Biochemist: The target is a polyketide cyclase from Actinomycetes, with this sequence: MLQKNDVVRGKTFIRASANQVYDTVSDIRRIPEWSPECVRAEWVAADRFRGSNRRRLGRWSTEARIVTADPGRRFSFAVQMGGSDFTQWTYRMEPAAAGCLLIEEMRMCVDLPVLALLFERLALRVRDRRADLQGNIDQSLLRLRRIVESEHGGLLSGDPR

The starting minibinder is: LPEYTDMYENYEFDLEDMDELQESIEEYVSTLPFVERFVEKAVRTGDPDDIEEAREVLGMMAHIADQLAENAERLEREAQ

This is the structural model for those sequences.
Amino acid sequence: MLQKNDVVRGKTFIRASANQVYDTVSDIRRIPEWSPECVRAEWVAADRFRGSNRRRLGRWSTEARIVTADPGRRFSFAVQMGGSDFTQWTYRMEPAAAGCLLIEEMRMCVDLPVLALLFERLALRVRDRRADLQGNIDQSLLRLRRIVESEHGGLLSGDPR
Amino acid sequence: LPEYTDMYENYEFDLEDMDELQESIEEYVSTLPFVERFVEKAVRTGDPDDIEEAREVLGMMAHIADQLAENAERLEREAQ
């Protein structure tokens, strides 16, 4: 069972600058391009967005607040439950000579409540949410690499950040 | 209180066929012993926090049952 401050993390190397990666991951309207669950994402305020999500059996919505927007370095948001932070999602970009290491991390802001556990079992048909989240992160990172590398032809000349 | 209601009230089943409906009903039934433990705890302790948790859990179970019933009606109509 996931507990407060538990972390699920993945990483991928992208042949693009950290700024190019940041510009993609920080455009929350594009989340459906890499997320296995999100089908639509829209800003609802300057620092809040709403995601429309779907899995095999049904659909639901979530709202997130922006925590950090540090161009080329870090983009982070916290998914809300009951007006409080539930999970915090962080993308970190670490520049390298041939591209950028992208790290995607989810941190539990609270112990997993019973209500969320039941939602996961009944709505998502998931009994091992850590493994499910790990799979989603890994898939998202693979898609992000493909998207960014296809749009920028790998690392662009003259912009190594 | 209303924050937790928002979480499960916006969930909508969109079941594709009778097999998915049957599987979802079976999963629902399989969780009832687990749900019962929260109700028993609230009765045993009388603690307001435990009572509120049991109410939230029962509220979710009621919502999901309603969703399954709506999907069953829809699937039945589509089969005719």
């Amino acid at each position: 069972m996931l507990q407060k401050n538990d972390v699920v993390r993945g990483k991928t190397f992208i042949r693009a600058s950290a700024n190019q990666v940041y510009d993609t991951v920080s455009d929350i309207r594009r989340i459906p391009e890499w997320s296995p669950e999100c089908v639509r994402a829209e800003w609802v305020a300057a620092d809040r967005f709403r995601g429309s999500n779907r899995r095999r059996l049904g659909r639901w919505s979530t709202e997130a607040r922006i925590v950090t927007a540090d161009p080329g370095r870090r983009f982070s948001f916290a998914v809300q439950m009951g007006g409080s932070d539930f999970t915090q999602w962080t993308y970190r970009m670490e520049p390298a000579a041939a591209g950028c290491l992208l790290i995607e991390e989810m941190r539990m802001c609270v112990d997993l409540p019973v209500l969320a556990l039941l939602f996961e079992r009944l709505a998502l048909r998931v009994r091992d949410r850590r493994a499910d989240l790990q799979g989603n992160i890994d898939q998202s990172l693979l898609r992000l690499r493909r998207i960014v590398e296809s749009e920028h032809g790998g690392l662009l000349s003259g912009d190594p950040r | 209180l209303p924050e937790y209601t928002d979480m499960y009230e916006n969930y909508e089943f969109d079941l594709e066929d009778m097999d998915e409906l049957q599987e979802s009903i079976e999963e629902y039934v399989s969780t009832l012993p687990f749900v019962e433990r929260f109700v028993e705890k609230a009765v045993r302790t009388g603690d307001p926090d435990d009572i509120e948790e049991a109410r939230e859990v029962l509220g979710m179970m009621a919502h999901i049952a309603d969703q399954l019933a709506e999907n069953a009606e829809r699937l039945e109509r589509e089969a005719q």

All the structures and outcomes we discuss are computed predictions, not laboratory measurements.

The binder's E27, in helix 1, forms salt bridges with target R121 and R127 and rests against L122 and R125. Is predicted binding lower or higher after E27P?

Structural biologist: Lower. Of those partners, proline keeps only R125, and binder S24 loses its hydrogen bond to that arginine, although binder S30 gains one to R127. Removing a negative charge among arginines probably hurts, and proline may also strain the helix. The start remains the running best.

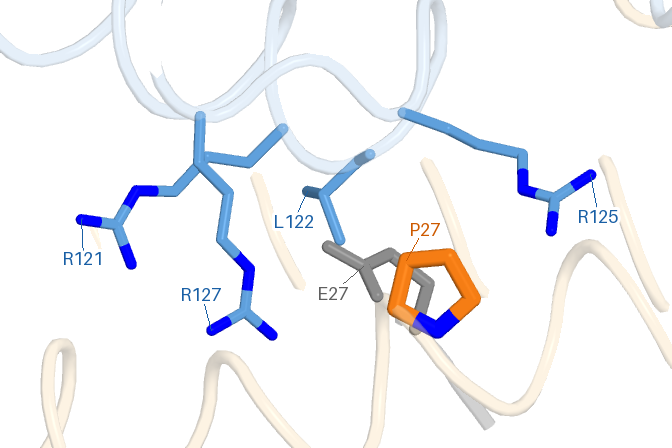
E27P near target R121, L122, R125 and R127, with the old side chain gray, the new one orange and target residues blue. Dashes in these pictures mark polar contacts in a single prediction; the text counts only contacts that most of the models share.

Biochemist: Could E27W, trading the same salt bridges for a broad aromatic ring, give the binder a tighter hold?

Structural biologist: No, a far looser hold is predicted. Tryptophan lies against target R121, R125 and R127 but cannot form salt bridges. Simply touching these arginines seems a poor substitute for pairing with their charge.

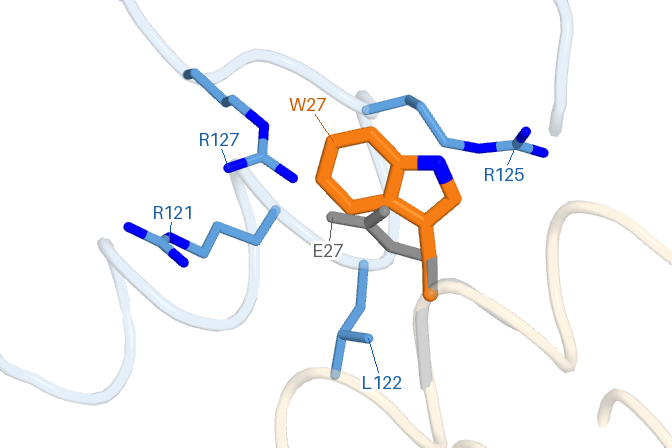
E27W beside target R121, L122, R125 and R127.

Biochemist: What about reversing that glutamate's charge with E27R? Is it worth it?

Structural biologist: Probably not; binding is predicted to fall. The arginine still touches target L122 and R125, but brings positive charge close to R121 and R125. All three replacements point to a need for the acid, though the contacts don't explain why tryptophan fares worst. E27 stays.

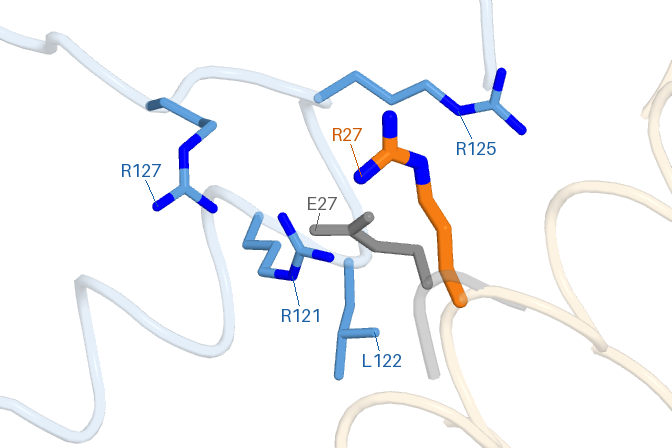
E27R beside target R121, L122, R125 and R127.

Biochemist: The binder's loop residue D14 makes salt bridges with target R54 and R59, plus a backbone hydrogen bond with L57. Does D14V represent an improvement?

Structural biologist: No, a large predicted regression. The mutant has no reliable placement on the target, so I can't describe new contacts. Valine cannot pair with either arginine, which plausibly leaves the loop without an anchor.

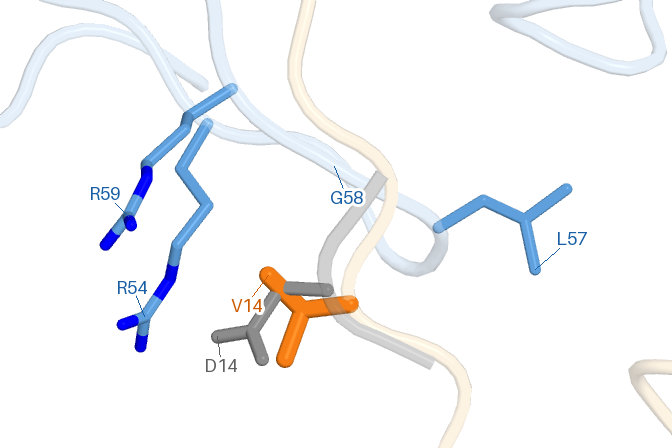
D14V with target R54, L57, G58 and R59.

Biochemist: S30, in the binder's first helix, only grazes target R121 and R127. Is binding lower or higher after S30E?

Structural biologist: Neither; it is predicted to be essentially the same. The glutamate does form a salt bridge with R127, but that may only just repay the cost of drawing the charges away from water. The mutation isn't carried forward.

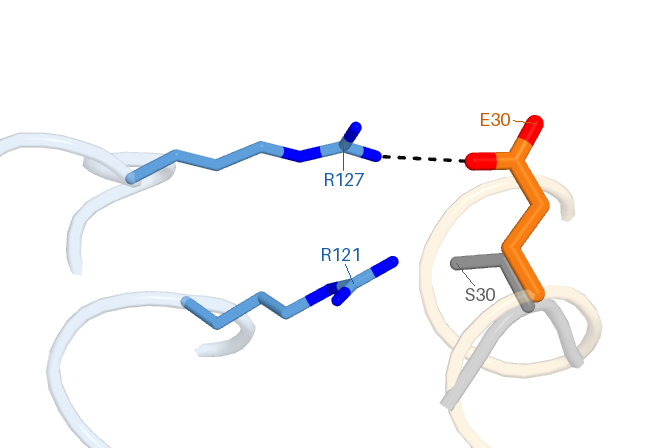
S30E with target R121 and R127.

Biochemist: In the same helix, E20 pairs with target R56 and leans on L57. Could E20Q tighten the hold?

Structural biologist: No, the modelled hold stays similar, so E20 remains. Glutamine keeps the L57 contact and gives up the salt bridge. Binder E27 gains one with target R125, which may compensate, or the R56 pairing may simply matter little.

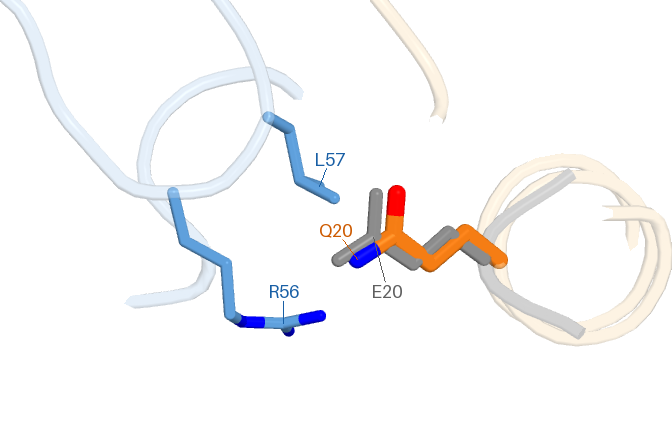
E20Q with target R56 and L57.

Biochemist: M60, in the binder's second helix, nestles against target L115, L118 and F119. Is M60E worth making?

Structural biologist: Probably not; binding is predicted to fall sharply, and no dependable bound arrangement emerges. Methionine suits this greasy face of a target helix, whereas glutamate would presumably bury a charge there without a partner.

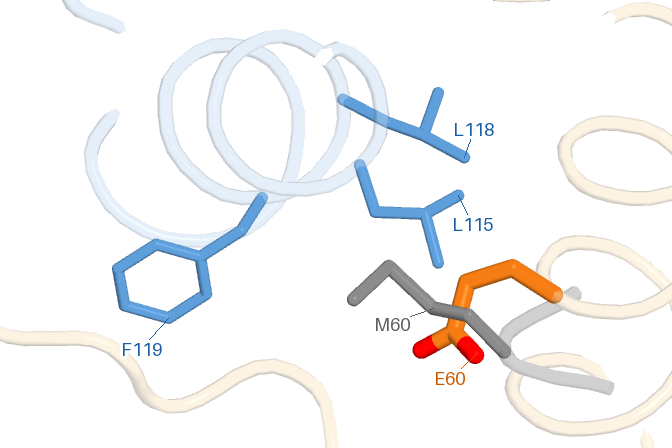
M60E with target L115, L118 and F119.

Biochemist: Back in helix 1, binder T31 touches target L118 and L122. Does the T31D mutant improve binding?

Structural biologist: No, the prediction is a severe regression, with the complex too uncertain to read contacts from. Threonine can offer the leucines a methyl group, while aspartate offers a charge that prefers water. That mismatch is the likely cause, even just a helical turn from E27.

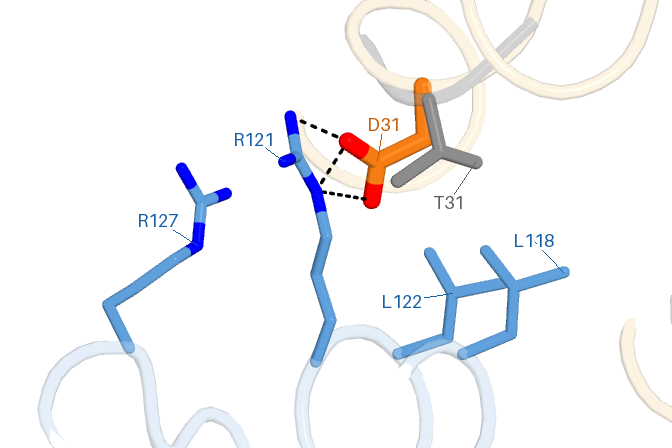
T31D with target L118, R121, L122 and R127.

Biochemist: The binder's I64, in helix 2, contacts target L122. Is binding lower or higher after I64F?

Structural biologist: Higher, by prediction. Phenylalanine keeps L122 and also reaches target F119 and A123. Elsewhere, binder M7 picks up target A116 and F119, and binder Y4 meets P113. The larger ring probably fills hydrophobic space that isoleucine leaves open. This mutant becomes the running best.

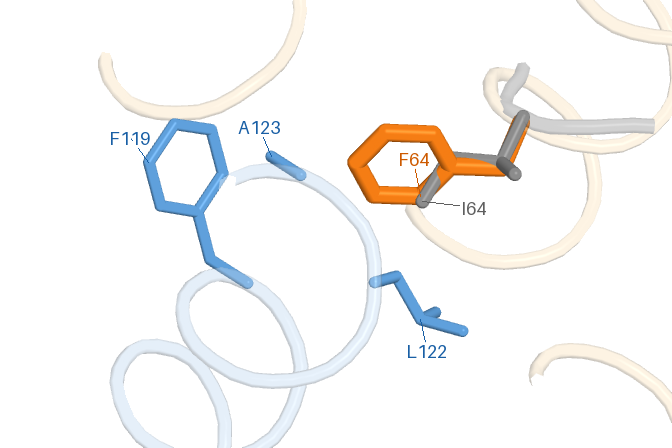
I64F with target F119, L122 and A123.

Biochemist: With F64 in place, the binder's loop residue Y8 lies against target L115 and F119. Could Y8I give a tighter hold?

Structural biologist: No, a looser one is expected. Isoleucine only brushes F119, and neighbouring contacts slip too, including binder Y4 with target L115 and binder M60 with F119. Despite some new contacts elsewhere, the shorter, branched side chain seems unable to support this cluster as the ring does.

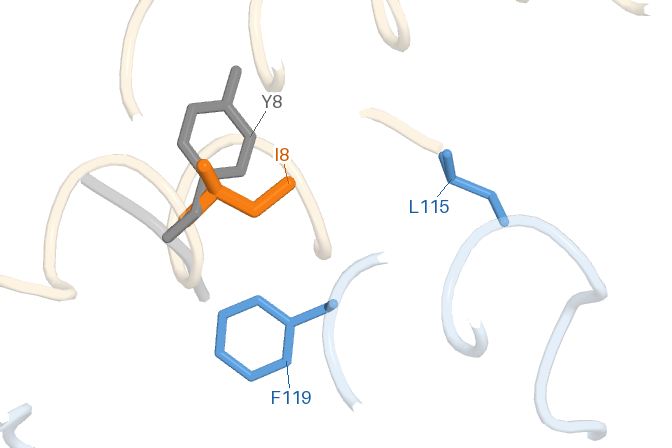
Y8I with target L115 and F119.

Biochemist: Y11, in the same loop, hydrogen-bonds to the backbone of target G58 and A123 and also sits against R59, W60 and F119. Would Y11L be worthwhile?

Structural biologist: Probably not; a steep drop in binding is predicted. Leucine retains contact with F119 and A123 but loses both hydrogen bonds and the target strand from G58 to W60. Tyrosine's length and polar tip probably help it span strand and helix together.

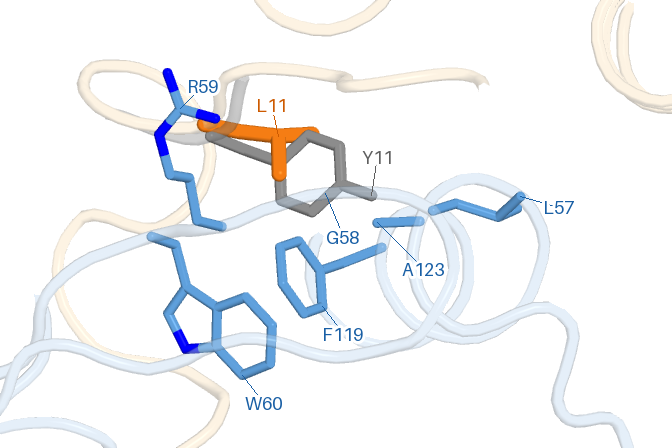
Y11L with target L57, G58, R59, W60, F119 and A123.

Biochemist: Near the binder's N-terminus, loop residue E3 makes only glancing contact with target M81 and G82. Is E3Y an improvement?

Structural biologist: No; computed binding is neither better nor worse. Tyrosine hardly reaches M81, and binder N10 loses a hydrogen bond to target S61. The ring apparently finds little to settle against, and the mutation isn't kept.

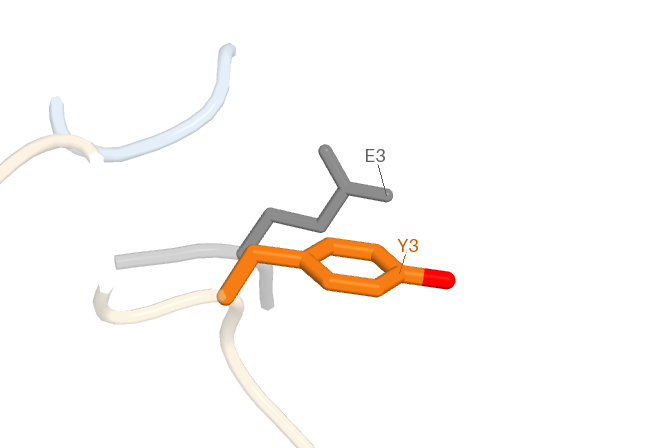
E3Y, with no target residue close enough to be drawn.

Biochemist: The binder's loop residue F13 rests on target L57. Is binding lower or higher after F13I?

Structural biologist: Much lower, according to the prediction. Isoleucine merely skims target L57 and G58, and binder E27 loses touch with target L122. The side chain is still hydrophobic, so the ring's reach and flat shape are probably what count. The running best still carries only I64F.

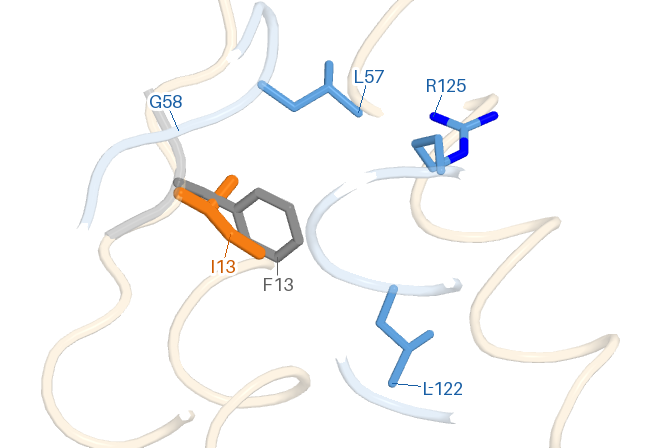
F13I with target L57, G58, L122 and R125.

Biochemist: Returning to binder E3, on the fringe of target M81 and G82, could E3D strengthen the hold?

Structural biologist: Yes, a tighter hold is predicted. Yet aspartate only grazes G82, and binder N10 loses a hydrogen bond to target S61, just as with tyrosine. The contacts don't explain this gain. E3D joins I64F in the running best.

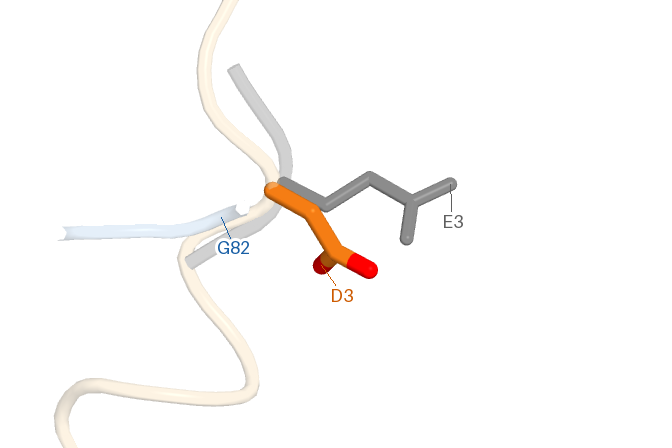
E3D with target G82.

Biochemist: F34, in the binder's first helix, lies against target L118. Is F34I worth it?

Structural biologist: Not for binding; no change is expected. Isoleucine keeps the L118 contact, and binder Y4 gains one with target F86. A smaller hydrophobic side chain seems sufficient here, unlike at position 13. The running best keeps F34.

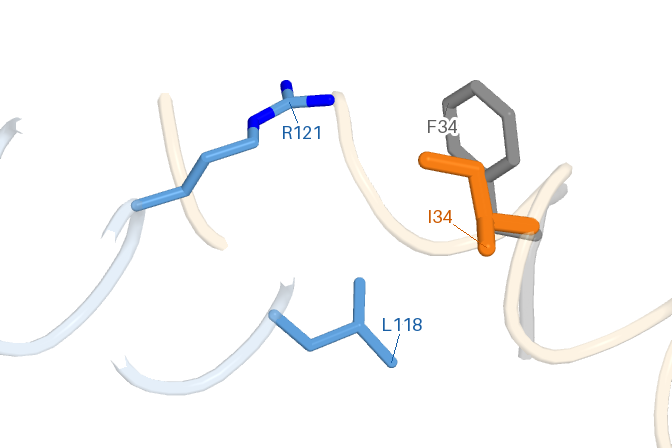
F34I with target L118 and R121.

Biochemist: The binder's E56, in helix 2, scarcely reaches target L115 in the running best. Does E56Q represent an improvement?

Structural biologist: Yes, a predicted improvement. Glutamine settles against L115, while binder Y4 gains contacts with target G82 and F86, and binder D6 with M81. A neutral amide is probably easier to place beside leucine than a charged group of similar size. The mutation is kept.

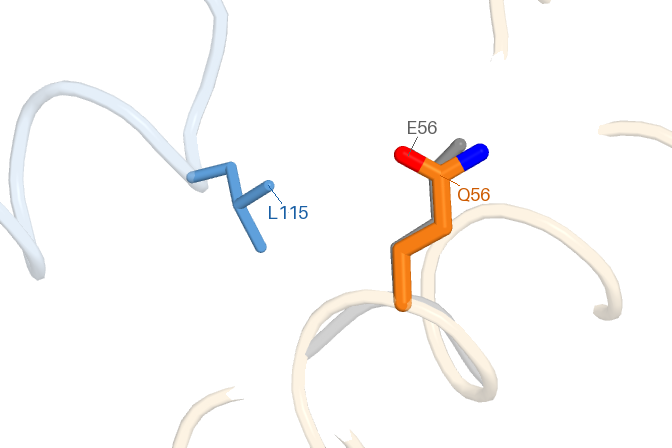
E56Q with target L115.

Biochemist: Which design ranks best overall?

Structural biologist: The one combining E3D, E56Q and I64F, which is predicted to bind far better than the start. Its sequence is: LPDYTDMYENYEFDLEDMDELQESIEEYVSTLPFVERFVEKAVRTGDPDDIEEARQVLGMMAHFADQLAENAERLEREAQ

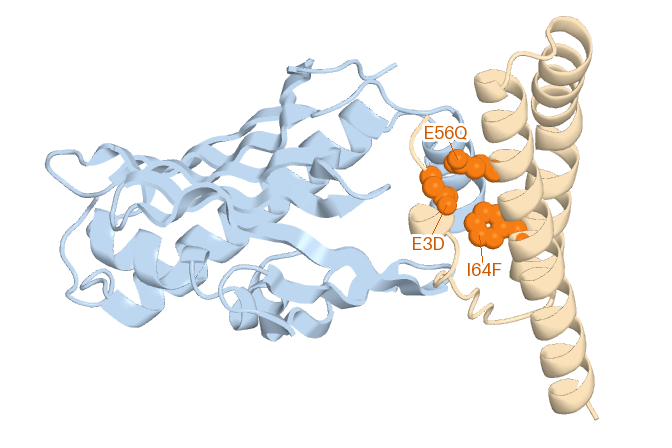
The whole final complex, with the target pale blue, the binder pale orange and the side chains changed by E3D, E56Q and I64F as orange spheres.

Biochemist: So what does this target want from a binder?

Structural biologist: The predictions favor nonpolar cover for the target's helical patch of L115, L118, F119, L122 and A123. On the binder, that means methionine at 60, phenylalanine over isoleucine at 64, and uncharged threonine at 31 and glutamine at 56. Position 34 accepts either phenylalanine or isoleucine.

They also favor aromatic rings in the binder's loop: Y8 against that same patch, Y11 linking it to the target's strand, and F13 on target L57. Acids are preferred at binder 14, facing target R54 and R59, and at 27, among target R121, R125 and R127. Salt bridges from binder 20 and 30 appear optional, and aspartate is favored at 3 for reasons that remain unclear.

The changes to avoid, on these predictions, are placing acids against the hydrophobic patch, stripping the charge from D14 or E27, and replacing the rings of Y8, Y11 or F13 with smaller aliphatic side chains.